The target is bifunctional adenosylcobinamide kinase/adenosylcobinamide-phosphate guanylyltransferase from Eubacteriales.

Target sequence: MVLVTGPFCSGKKTFVREWKGWTQEQLAKHAVWDVQKLAEQAQDLEALCRELSEHDVIIITETGAGVVPIDARERHAREQAGRLGCLLAAKASCVVRVYCGIPTVIKGELE

Starting nanobody binder, numbered sequentially along the chain: DVQLVESGGGLVQPGGSLRLSCAASESDLMAGPMAWYRQGPGEQRELVAVIGKKGVTIYADSVKGRFTISRDNAKNMVYLLMSNLRPEDTAVYYCNRYLGEPWGQGTQVTVSS

The two are predicted to dock like this:
């Protein structure tokens, strides 16, 4: 499984489609994106990580930058997203960070 | 053409129950996480529940303990069992792949005494 990470609107889905030569339908079949939103509501992040790892490509948006939120729900969401990202990165054979449309391999090798 | 069709909505009294069904025309539509969404009058569409292909479930806080999402991969069906319904659950309910498009027409649920 390959984990693709990066800020909101960094071009992550576009990178995956161009890298794999996938149509939108193939992307929907083989990848899952915006998984940080699932982490907020999840009771068992390890089970969620195992469920998501059935996909060839997982796309997560980075949410941990900047000032720590005062609101407890926003802090919880940020913490859960970060924990899921770490679990996914540990299982991934390759991690790619996309920033301003530019992919950088930070773990493994991109095939 | 591939599609997802919602059904099972209706008028119910507060405290009542309904079971929504979602039929996928092909198994590929259910290759990953499936979700129920809802949109109340004048509101944005919101996520209600998600179920992964292996059965991991996630619920919005507003429905935890009252709603149960399930799926039958052999029949290409997704279900939402709604219990202890409240007036604020009144909405059009939509089934889709998690973050999928396009949207079907949905099924109306109205909770009123």
């Amino acid at each position: 499984m390959v984990l693709v990470t990066g800020p909101f609107c960094s071009g992550k889905k576009t990178f995956v489609r161009e890298w794999k030569g996938w149509t939108q339908e193939q992307l929907a079949k083989h990848a899952v994106w915006d998984v940080q939103k699932l982490a907020e509501q999840a009771q068992d992040l390890e089970a969620l990580c195992r469920e998501l790892s059935e996909h060839d490509v997982i796309i997560i948006t980075e949410t941990g930058a900047g000032v720590v939120p005062i609101d407890a729900r926003e802090r919880h969401a940020r913490e859960q997203a970060g924990r899921l990202g770490c679990l996914l990165a540990a299982k991934a054979s390759c991690v790619v960070r996309v920033y301003c449309g530019i992919p950088t391999v930070i773990k493994g090798e991109l095939e | 053409d591939v599609q997802l069709v919602e059904s099972g909505g209706g008028l119910v009294q507060p405290g009542g129950s309904l079971r929504l069904s979602c039929a996928a025309s092909e198994s590929d539509l259910m290759a990953g996480p499936m979700a129920w969404y809802r949109q109340g009058p004048g509101e944005q569409r919101e996520l209600v529940a998600v179920i992964g292909k292996k059965g991991v479930t996630i619920y919005a806080d507003s429905v935890k303990g009252r709603f149960t999402i399930s799926r039958d991969n052999a029949k290409n069906m997704v279900y939402l069992l709604m219990s202890n319904l409240r007036p604020e659950d009144t909405a059009v309910y939509y089934c889709n792949r998690y973050l999928g498009e396009p949207w079907g027409q949905g099924t109306q649920v109205t909770v009123s005494s």

All structures and binding changes described here were computed, not observed in experiments.

## Step 1: Pro33, Tyr59 and Tyr98

The binder received tyrosine in place of Pro33, asparagine in place of Tyr59 and isoleucine in place of Tyr98. Pro33, in CDR1, had rested against target His55, while Tyr59, in CDR2, grazed target Gln41. Tyr98, in CDR3, had hydrogen-bonded to the backbone of target Asp34 and touched target Leu38.

Predicted binding was much weaker, and the starting design remained the baseline. No reliable pose emerged, although isoleucine's inability to form a side-chain hydrogen bond suggested one cause.

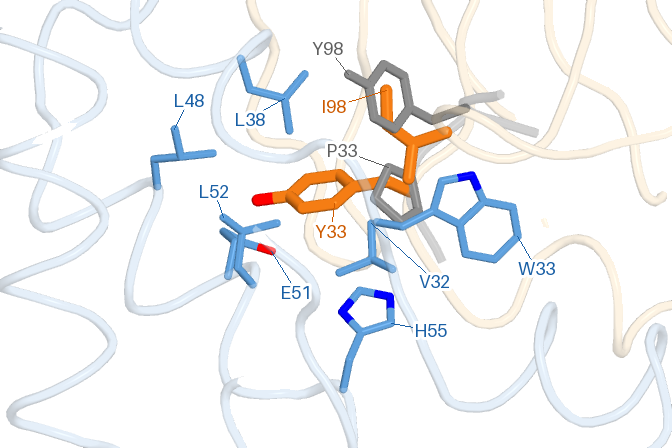
Tyrosine in place of Pro33 and isoleucine in place of Tyr98 near target Trp33, Leu38 and His55, with old side chains gray, new ones orange and target residues blue. The close-ups each come from a single predicted structure, whose polar contacts are dashed; only those that persist from model to model count as bonds in the text.

## Step 2: Gly52 and Gly100

Phenylalanine went in place of Gly52 in CDR2, and lysine in place of Gly100 in CDR3. Gly52 had only brushed target Glu51, and Gly100 had no steady partner.

The modelled interface improved greatly, making this the baseline. Phe52 lay against target Leu38, Leu48, Glu51 and Leu52. Lys100 met target Ala28 and Trp33 and hydrogen-bonded to the backbone of target Ala31. Covering these largely nonpolar surfaces probably outweighed the loss of binder Pro33's contact with target His55 and binder Lys53's backbone bond to Glu51, though neither mutation was tested alone.

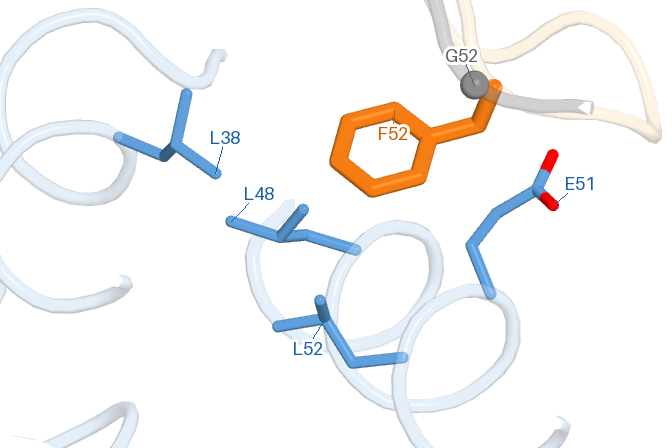
Phenylalanine in place of Gly52, with target Leu38, Leu48, Glu51 and Leu52.

## Step 3: Lys54 and Leu99

This step put histidine in place of Lys54 and tryptophan in place of Leu99. Lys54 had formed a salt bridge with target Glu54 and a backbone hydrogen bond with target Glu51. Leu99 had leaned on target Trp33 and Asp34.

The predicted effect was positive, and both mutations were kept. His54 preserved the Glu51 bond and hydrogen-bonded to Glu54, while Trp99 made a backbone hydrogen bond to Trp33. The salt bridge appeared dispensable, perhaps because exposed charges are already well solvated by water.

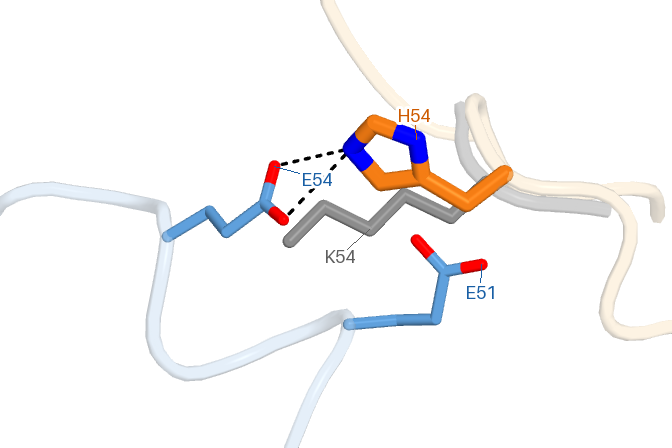
Histidine in place of Lys54, with target Glu51 and Glu54.

## Step 4: Val50, Gly55 and Tyr59

CDR2 took leucine in place of Val50, alanine in place of Gly55 and phenylalanine in place of Tyr59. Val50 had touched target Leu38, Gly55 had made a backbone hydrogen bond to target Glu51, and Tyr59 had grazed target Gln41.

A large predicted loss left the baseline unchanged. Leu50 and Phe59 kept similar contacts, and binder Tyr98 reached target Val32, but Ala55 lacked the Glu51 bond. Glycine allows backbone angles that other residues disfavor, which this loop may have needed.

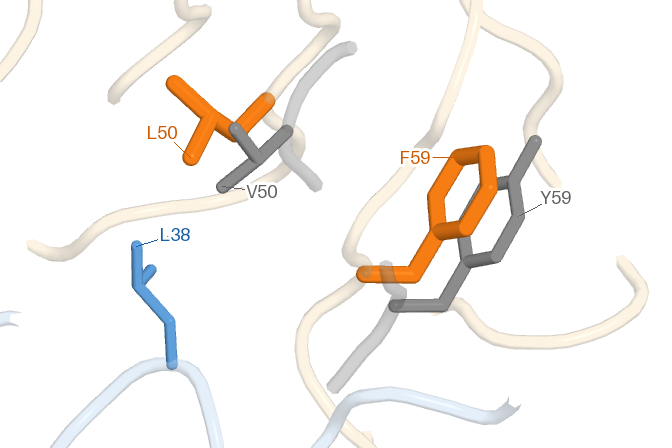
Leucine in place of Val50 and phenylalanine in place of Tyr59, with target Leu38.

## Step 5: Phe52, Gly55 and Tyr98

The mutations were leucine in place of Phe52, asparagine in place of Gly55 and arginine in place of Tyr98. Phe52 had covered target Leu48, Glu51 and Leu52, Gly55 had bonded to Glu51, and Tyr98 had engaged target Asp34 and Leu38.

Together they were predicted to destabilize the complex severely and were dropped. The binder could not be placed with confidence. Removing both aromatic rings may have left too little nonpolar coverage.

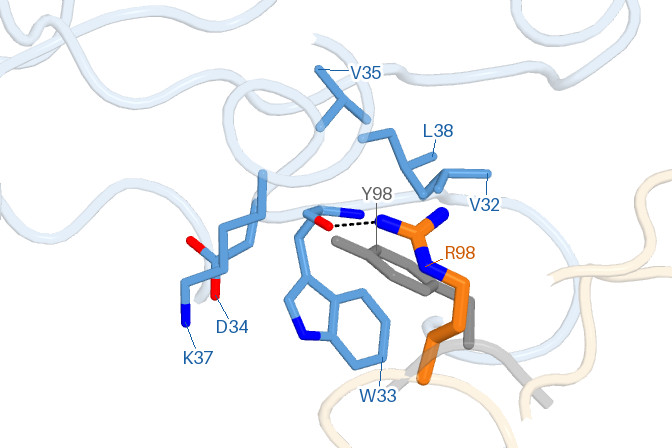
Arginine in place of Tyr98, with target Asp34, Lys37 and Leu38.

## Step 6: Ala31, Lys53 and Trp99

The binder gained threonine in place of Ala31, asparagine in place of Lys53 and glycine in place of Trp99. Ala31 and Lys53 had only skimmed target His55 and Glu51, respectively, while Trp99 had its backbone bond to target Trp33.

Predicted binding was stronger, and this became the baseline. Thr31 brushed target Lys29 and His55, Asn53 brushed Glu51, and Gly99 scarcely reached Trp33. These contacts did not explain the gain.

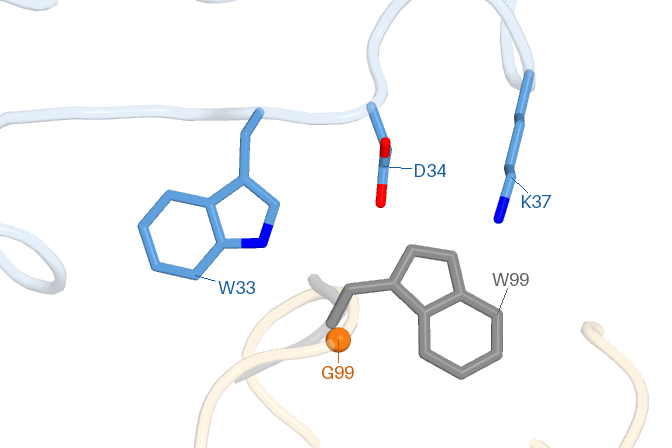
Glycine in place of Trp99, with target Trp33, Asp34 and Lys37.

## Step 7: Gly32 and Phe52

Aspartate was introduced in place of Gly32, which had grazed target His55, and tyrosine in place of Phe52, which had covered target Leu48, Glu51 and Leu52.

The modelled interface deteriorated sharply, and the baseline stood. No dependable pose was found. Tyrosine's hydroxyl may have lacked a partner among the leucines, but the new charge in CDR1 could also have mattered.

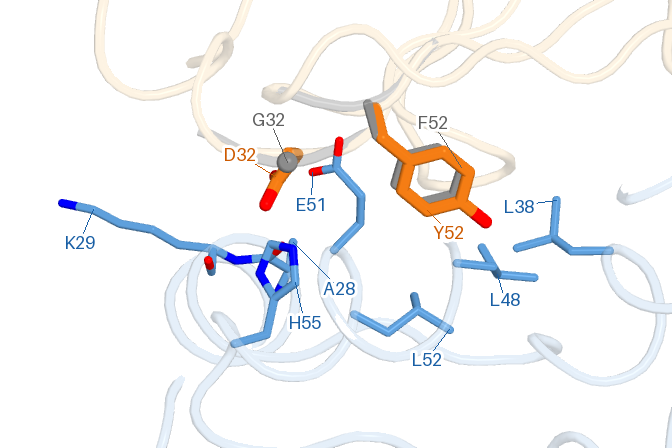
Tyrosine in place of Phe52 and aspartate in place of Gly32, laid onto the baseline pose near target Leu48, Leu52 and His55.

## Step 8: Ile58 and Lys100

Tyrosine stood in place of Ile58, and methionine in place of Lys100. Ile58 had nestled among target Leu38, Gln41, Ala42 and Leu48. Lys100 had touched target Trp33 and bonded to the backbones of target Ala28 and Ala31.

The predicted effect was strongly negative, so neither was kept. Tyr58 lost Ala42 and Leu48, suggesting a poor fit. Met100, with no amino group to donate hydrogen bonds, merely touched Ala28. Binder Arg97 also traded its salt bridge with target Glu25 for contact with Ala28.

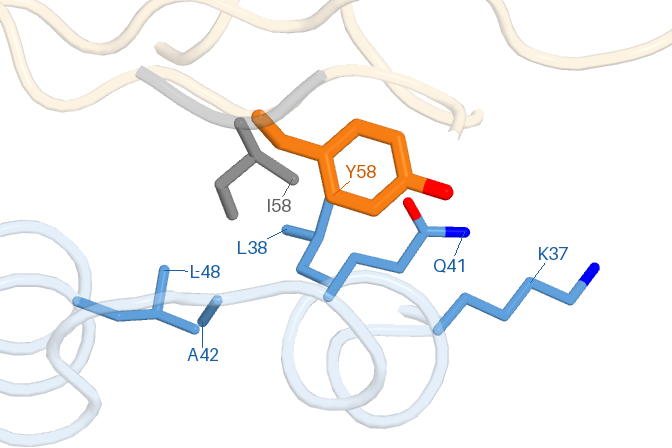
Tyrosine in place of Ile58, with target Leu38, Gln41, Ala42 and Leu48.

## Step 9: Phe52, His54 and Gly55

This variant had histidine in place of Phe52, asparagine in place of His54 and arginine in place of Gly55. All the original residues had contacted target Glu51, with Phe52 also meeting target Leu48 and Leu52, and His54 bonding to target Glu54.

Predicted binding was far weaker, and the variant was discarded. Its pose was uncertain. A polar ring beside leucines and a less adaptable loop were both plausible causes.

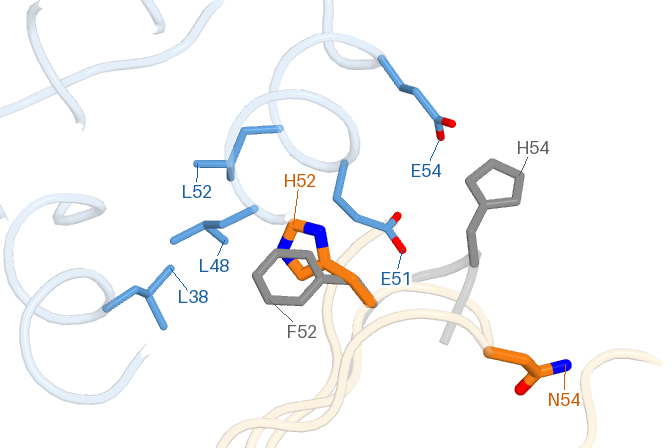
Histidine in place of Phe52 and asparagine in place of His54, laid onto the baseline pose near target Leu48, Glu51, Leu52 and Glu54.

## Step 10: Tyr59 and Gly99

Methionine went in place of Tyr59, and threonine in place of Gly99. The old residues had lightly touched target Gln41 and Trp33, respectively.

Predicted binding was essentially unchanged, and the baseline was retained. Met59 stayed peripheral, while Thr99 hydrogen-bonded to Trp33. That bond may only have repaid the cost of displacing water.

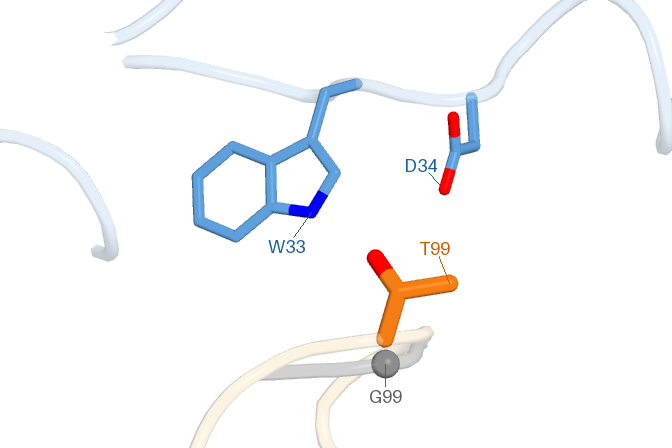
Threonine in place of Gly99, with target Trp33 and Asp34.

## Step 11: Val56 and Gly99

The binder carried arginine in place of Val56 and valine in place of Gly99. Val56 had touched target Ala47 and made a backbone bond to target Glu51, while Gly99 grazed target Trp33.

The pair brought a large predicted loss and was set aside. Val99 gained contacts with target Trp33 and Asp34, and Arg56 still touched Ala47 and Glu51. However, binder positions 54 to 56 lost their backbone bonds to Glu51, and binder Ile58 lost target Leu48, suggesting that CDR2 had been unseated.

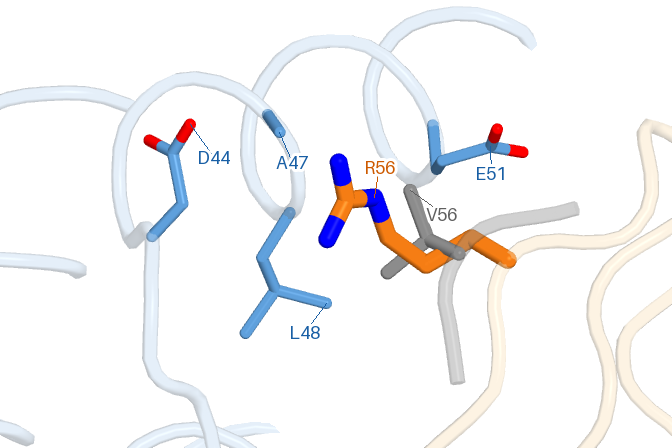
Arginine in place of Val56, with target Asp44, Ala47, Leu48 and Glu51.

## Step 12: Phe52 and Gly55

Tyrosine in place of Phe52 was paired with serine in place of Gly55. The ring had covered target Leu48, Glu51 and Leu52, and the glycine had bonded to Glu51.

The modelled interface deteriorated badly, leaving the baseline as it was. No trustworthy pose emerged. Each change was chemically modest, which hinted at little tolerance in at least one position.

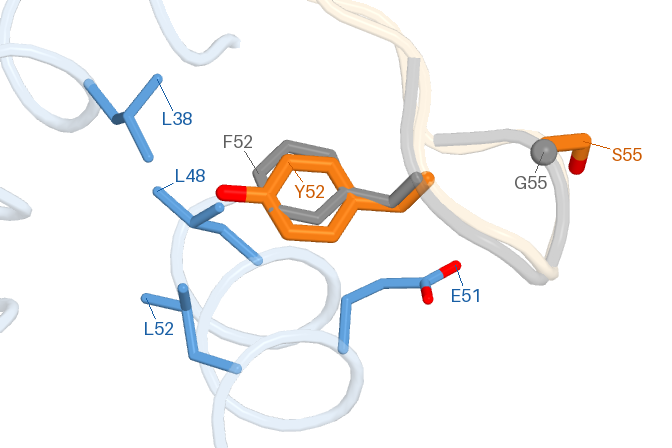
Tyrosine in place of Phe52 and serine in place of Gly55, with target Leu38, Leu48, Glu51 and Leu52.

## Step 13: His54, Gly99 and Lys100

This step placed asparagine, leucine and phenylalanine in place of His54, Gly99 and Lys100, respectively. His54 had bonded to target Glu51 and Glu54, Gly99 had brushed target Trp33, and Lys100 had bonded to target Ala28 and Ala31.

Predicted binding was much weaker, and none was carried forward. The pose could not be settled, but phenylalanine, like methionine earlier, could not supply lysine's side-chain hydrogen bonds.

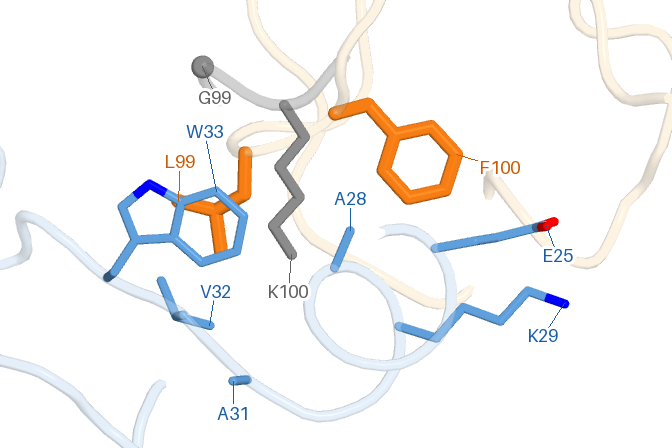
Phenylalanine in place of Lys100 and leucine in place of Gly99, with target Ala28, Ala31 and Trp33.

## Step 14: Gly32 and Ile58

Phenylalanine was tried in place of Gly32, which had skimmed target His55, and arginine in place of Ile58, which had contacted target Leu38, Gln41, Ala42 and Leu48.

The predicted effect was heavily negative, and the baseline held. No convincing pose was obtained. A long, charged side chain probably suited the mostly nonpolar site poorly, though added bulk in CDR1 may have contributed.

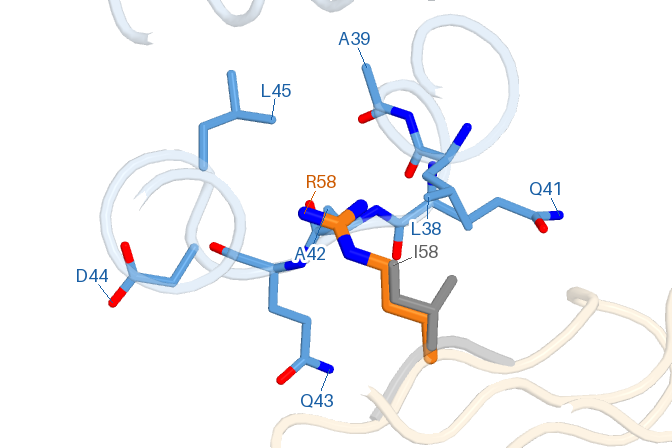
Arginine in place of Ile58, laid onto the baseline pose near target Leu38, Gln41 and Ala42.

## Step 15: Gly32 and Val50

The binder took glutamine in place of Gly32, at the fringe of target His55, and tryptophan in place of Val50, against target Leu38.

These were predicted to destabilize the complex greatly and were rejected. Gln32 brushed target Ala28 and Lys29, Trp50 still met Leu38, and binder His54 gained a hydrogen bond to target Glu51. The contacts offered no clear explanation, although both variants that enlarged Val50 fared poorly.

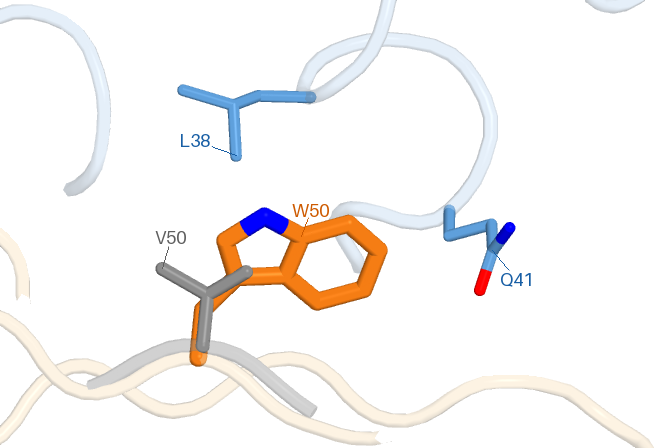
Tryptophan in place of Val50, with target Leu38 and Gln41.

## Step 16: Arg97, Tyr98 and Lys100

CDR3 received histidine in place of Arg97 and glycine in place of both Tyr98 and Lys100. Arg97 had formed a salt bridge with target Glu25, Tyr98 had engaged target Asp34 and Leu38, and Lys100 had engaged target Ala28, Ala31 and Trp33.

A steep predicted loss kept the baseline in place. His97 and Gly98 made only glancing contacts, and Gly100 had no steady partner. The pose shifted and binder Ile58 lost target Ala42, suggesting that CDR3 had helped to position the whole binder.

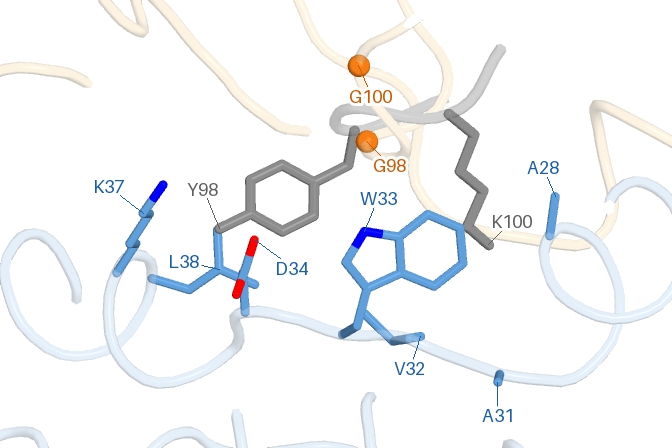
Glycine in place of Tyr98 and Lys100, with target Ala28, Ala31, Trp33, Asp34 and Leu38.

## Step 17: Ile58 and Arg97

Leucine went in place of both Ile58 and Arg97. Ile58 had touched target Leu38, Gln41, Ala42 and Leu48, and Arg97 had paired with target Glu25.

Predicted binding was weaker, so the baseline stayed. Leu58 missed Leu48, and Leu97 found no steady partner. Altered branching and the missing salt bridge probably outweighed a new hydrogen bond from binder His54 to target Glu51.

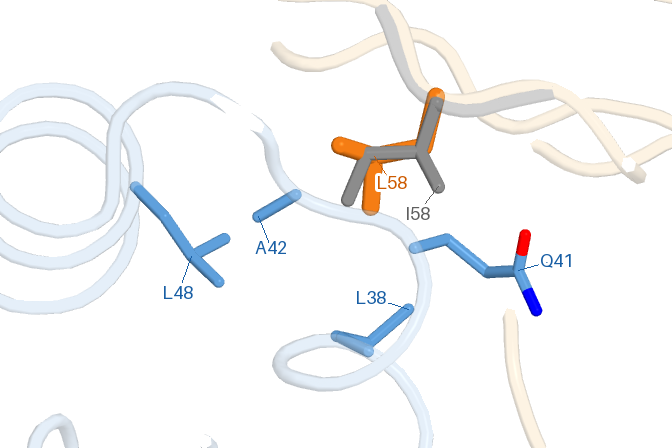
Leucine in place of Ile58, with target Leu38, Gln41, Ala42 and Leu48.

## Step 18: Asp28, Tyr59 and Gly99

The mutations were glutamate in place of Asp28, leucine in place of Tyr59 and phenylalanine in place of Gly99. Asp28 had formed a salt bridge with target Lys29, while Tyr59 and Gly99 had grazed target Gln41 and Trp33.

The modelled interface deteriorated greatly, and the mutations were dropped. Phe99 added a backbone bond to Trp33 and touched target Asp34 and Lys37, while Leu59 remained peripheral. Glu28 lost the salt bridge despite its identical charge, so side-chain length may have mattered.

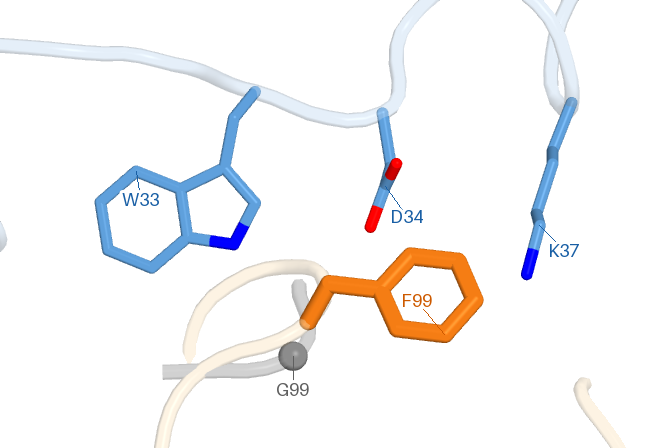
Phenylalanine in place of Gly99, with target Trp33, Asp34 and Lys37.

## Step 19: Phe52 and His54

Lysine was put in place of Phe52, which had covered target Leu48, Glu51 and Leu52, and tyrosine in place of His54, which had bonded to target Glu51 and Glu54.

Predicted binding was far weaker, and the baseline was unchanged. The pose was unresolved. Nearby glutamates may not have compensated for placing a charge against the leucines.

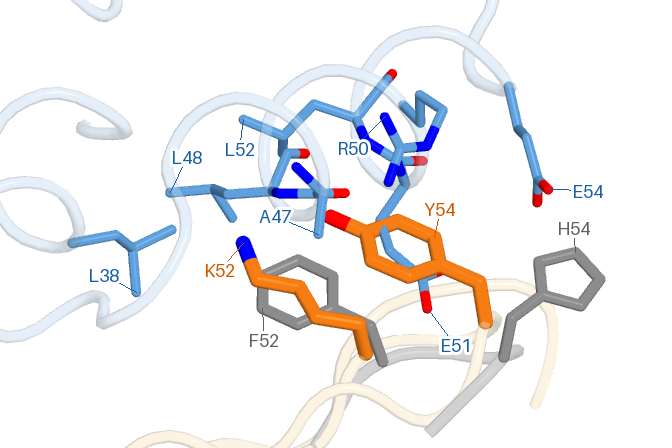
Lysine in place of Phe52 and tyrosine in place of His54, laid onto the baseline pose near target Leu48, Glu51, Leu52 and Glu54.

## What the predictions favor

The best design came from step 6 and carried Thr31, Phe52, Asn53, His54, Gly99 and Lys100. Its interface was modelled with confidence, and its predicted binding was much stronger than that of the starting design.

Final sequence: DVQLVESGGGLVQPGGSLRLSCAASESDLMTGPMAWYRQGPGEQRELVAVIFNHGVTIYADSVKGRFTISRDNAKNMVYLLMSNLRPEDTAVYYCNRYGKEPWGQGTQVTVSS

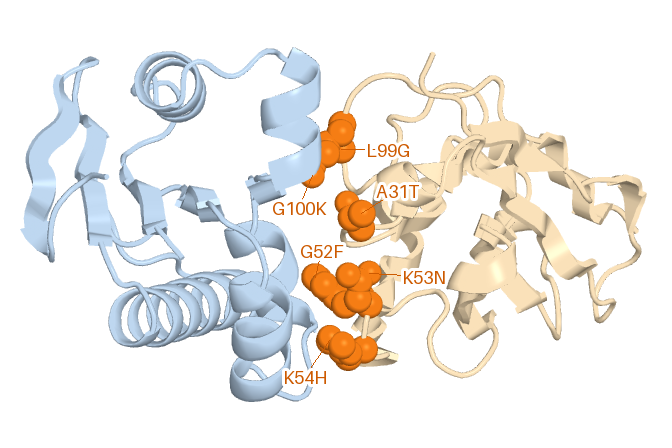
The final complex, with the target pale blue, the binder pale orange and the side chains that differ from the start as orange spheres.

The predictions favored nonpolar coverage of target Leu38, Leu48 and Leu52, supplied by the binder's aromatic Phe52 and compact, branched Val50 and Ile58. Beside these, binder His54, Gly55 and Val56 made backbone hydrogen bonds to target Glu51, and His54 also bonded to target Glu54. In CDR3, the predictions favored an aromatic hydrogen-bond donor, Tyr98, against target Asp34 and Leu38, and a long donor, Lys100, lying along target Trp33 to reach the backbones of Ala28 and Ala31. Binder Asp28 and Arg97 supplied complementary charges for target Lys29 and Glu25.

Changes to avoid, by these predictions, included polar or charged groups at binder position 52, added bulk at 50, 56 or 58, any replacement of Gly32 or Gly55, and removal of the CDR3 donors or the salt bridges. Extra contacts at position 99 brought no consistent benefit. Because mutations always came in groups, each of these preferences remained an inference.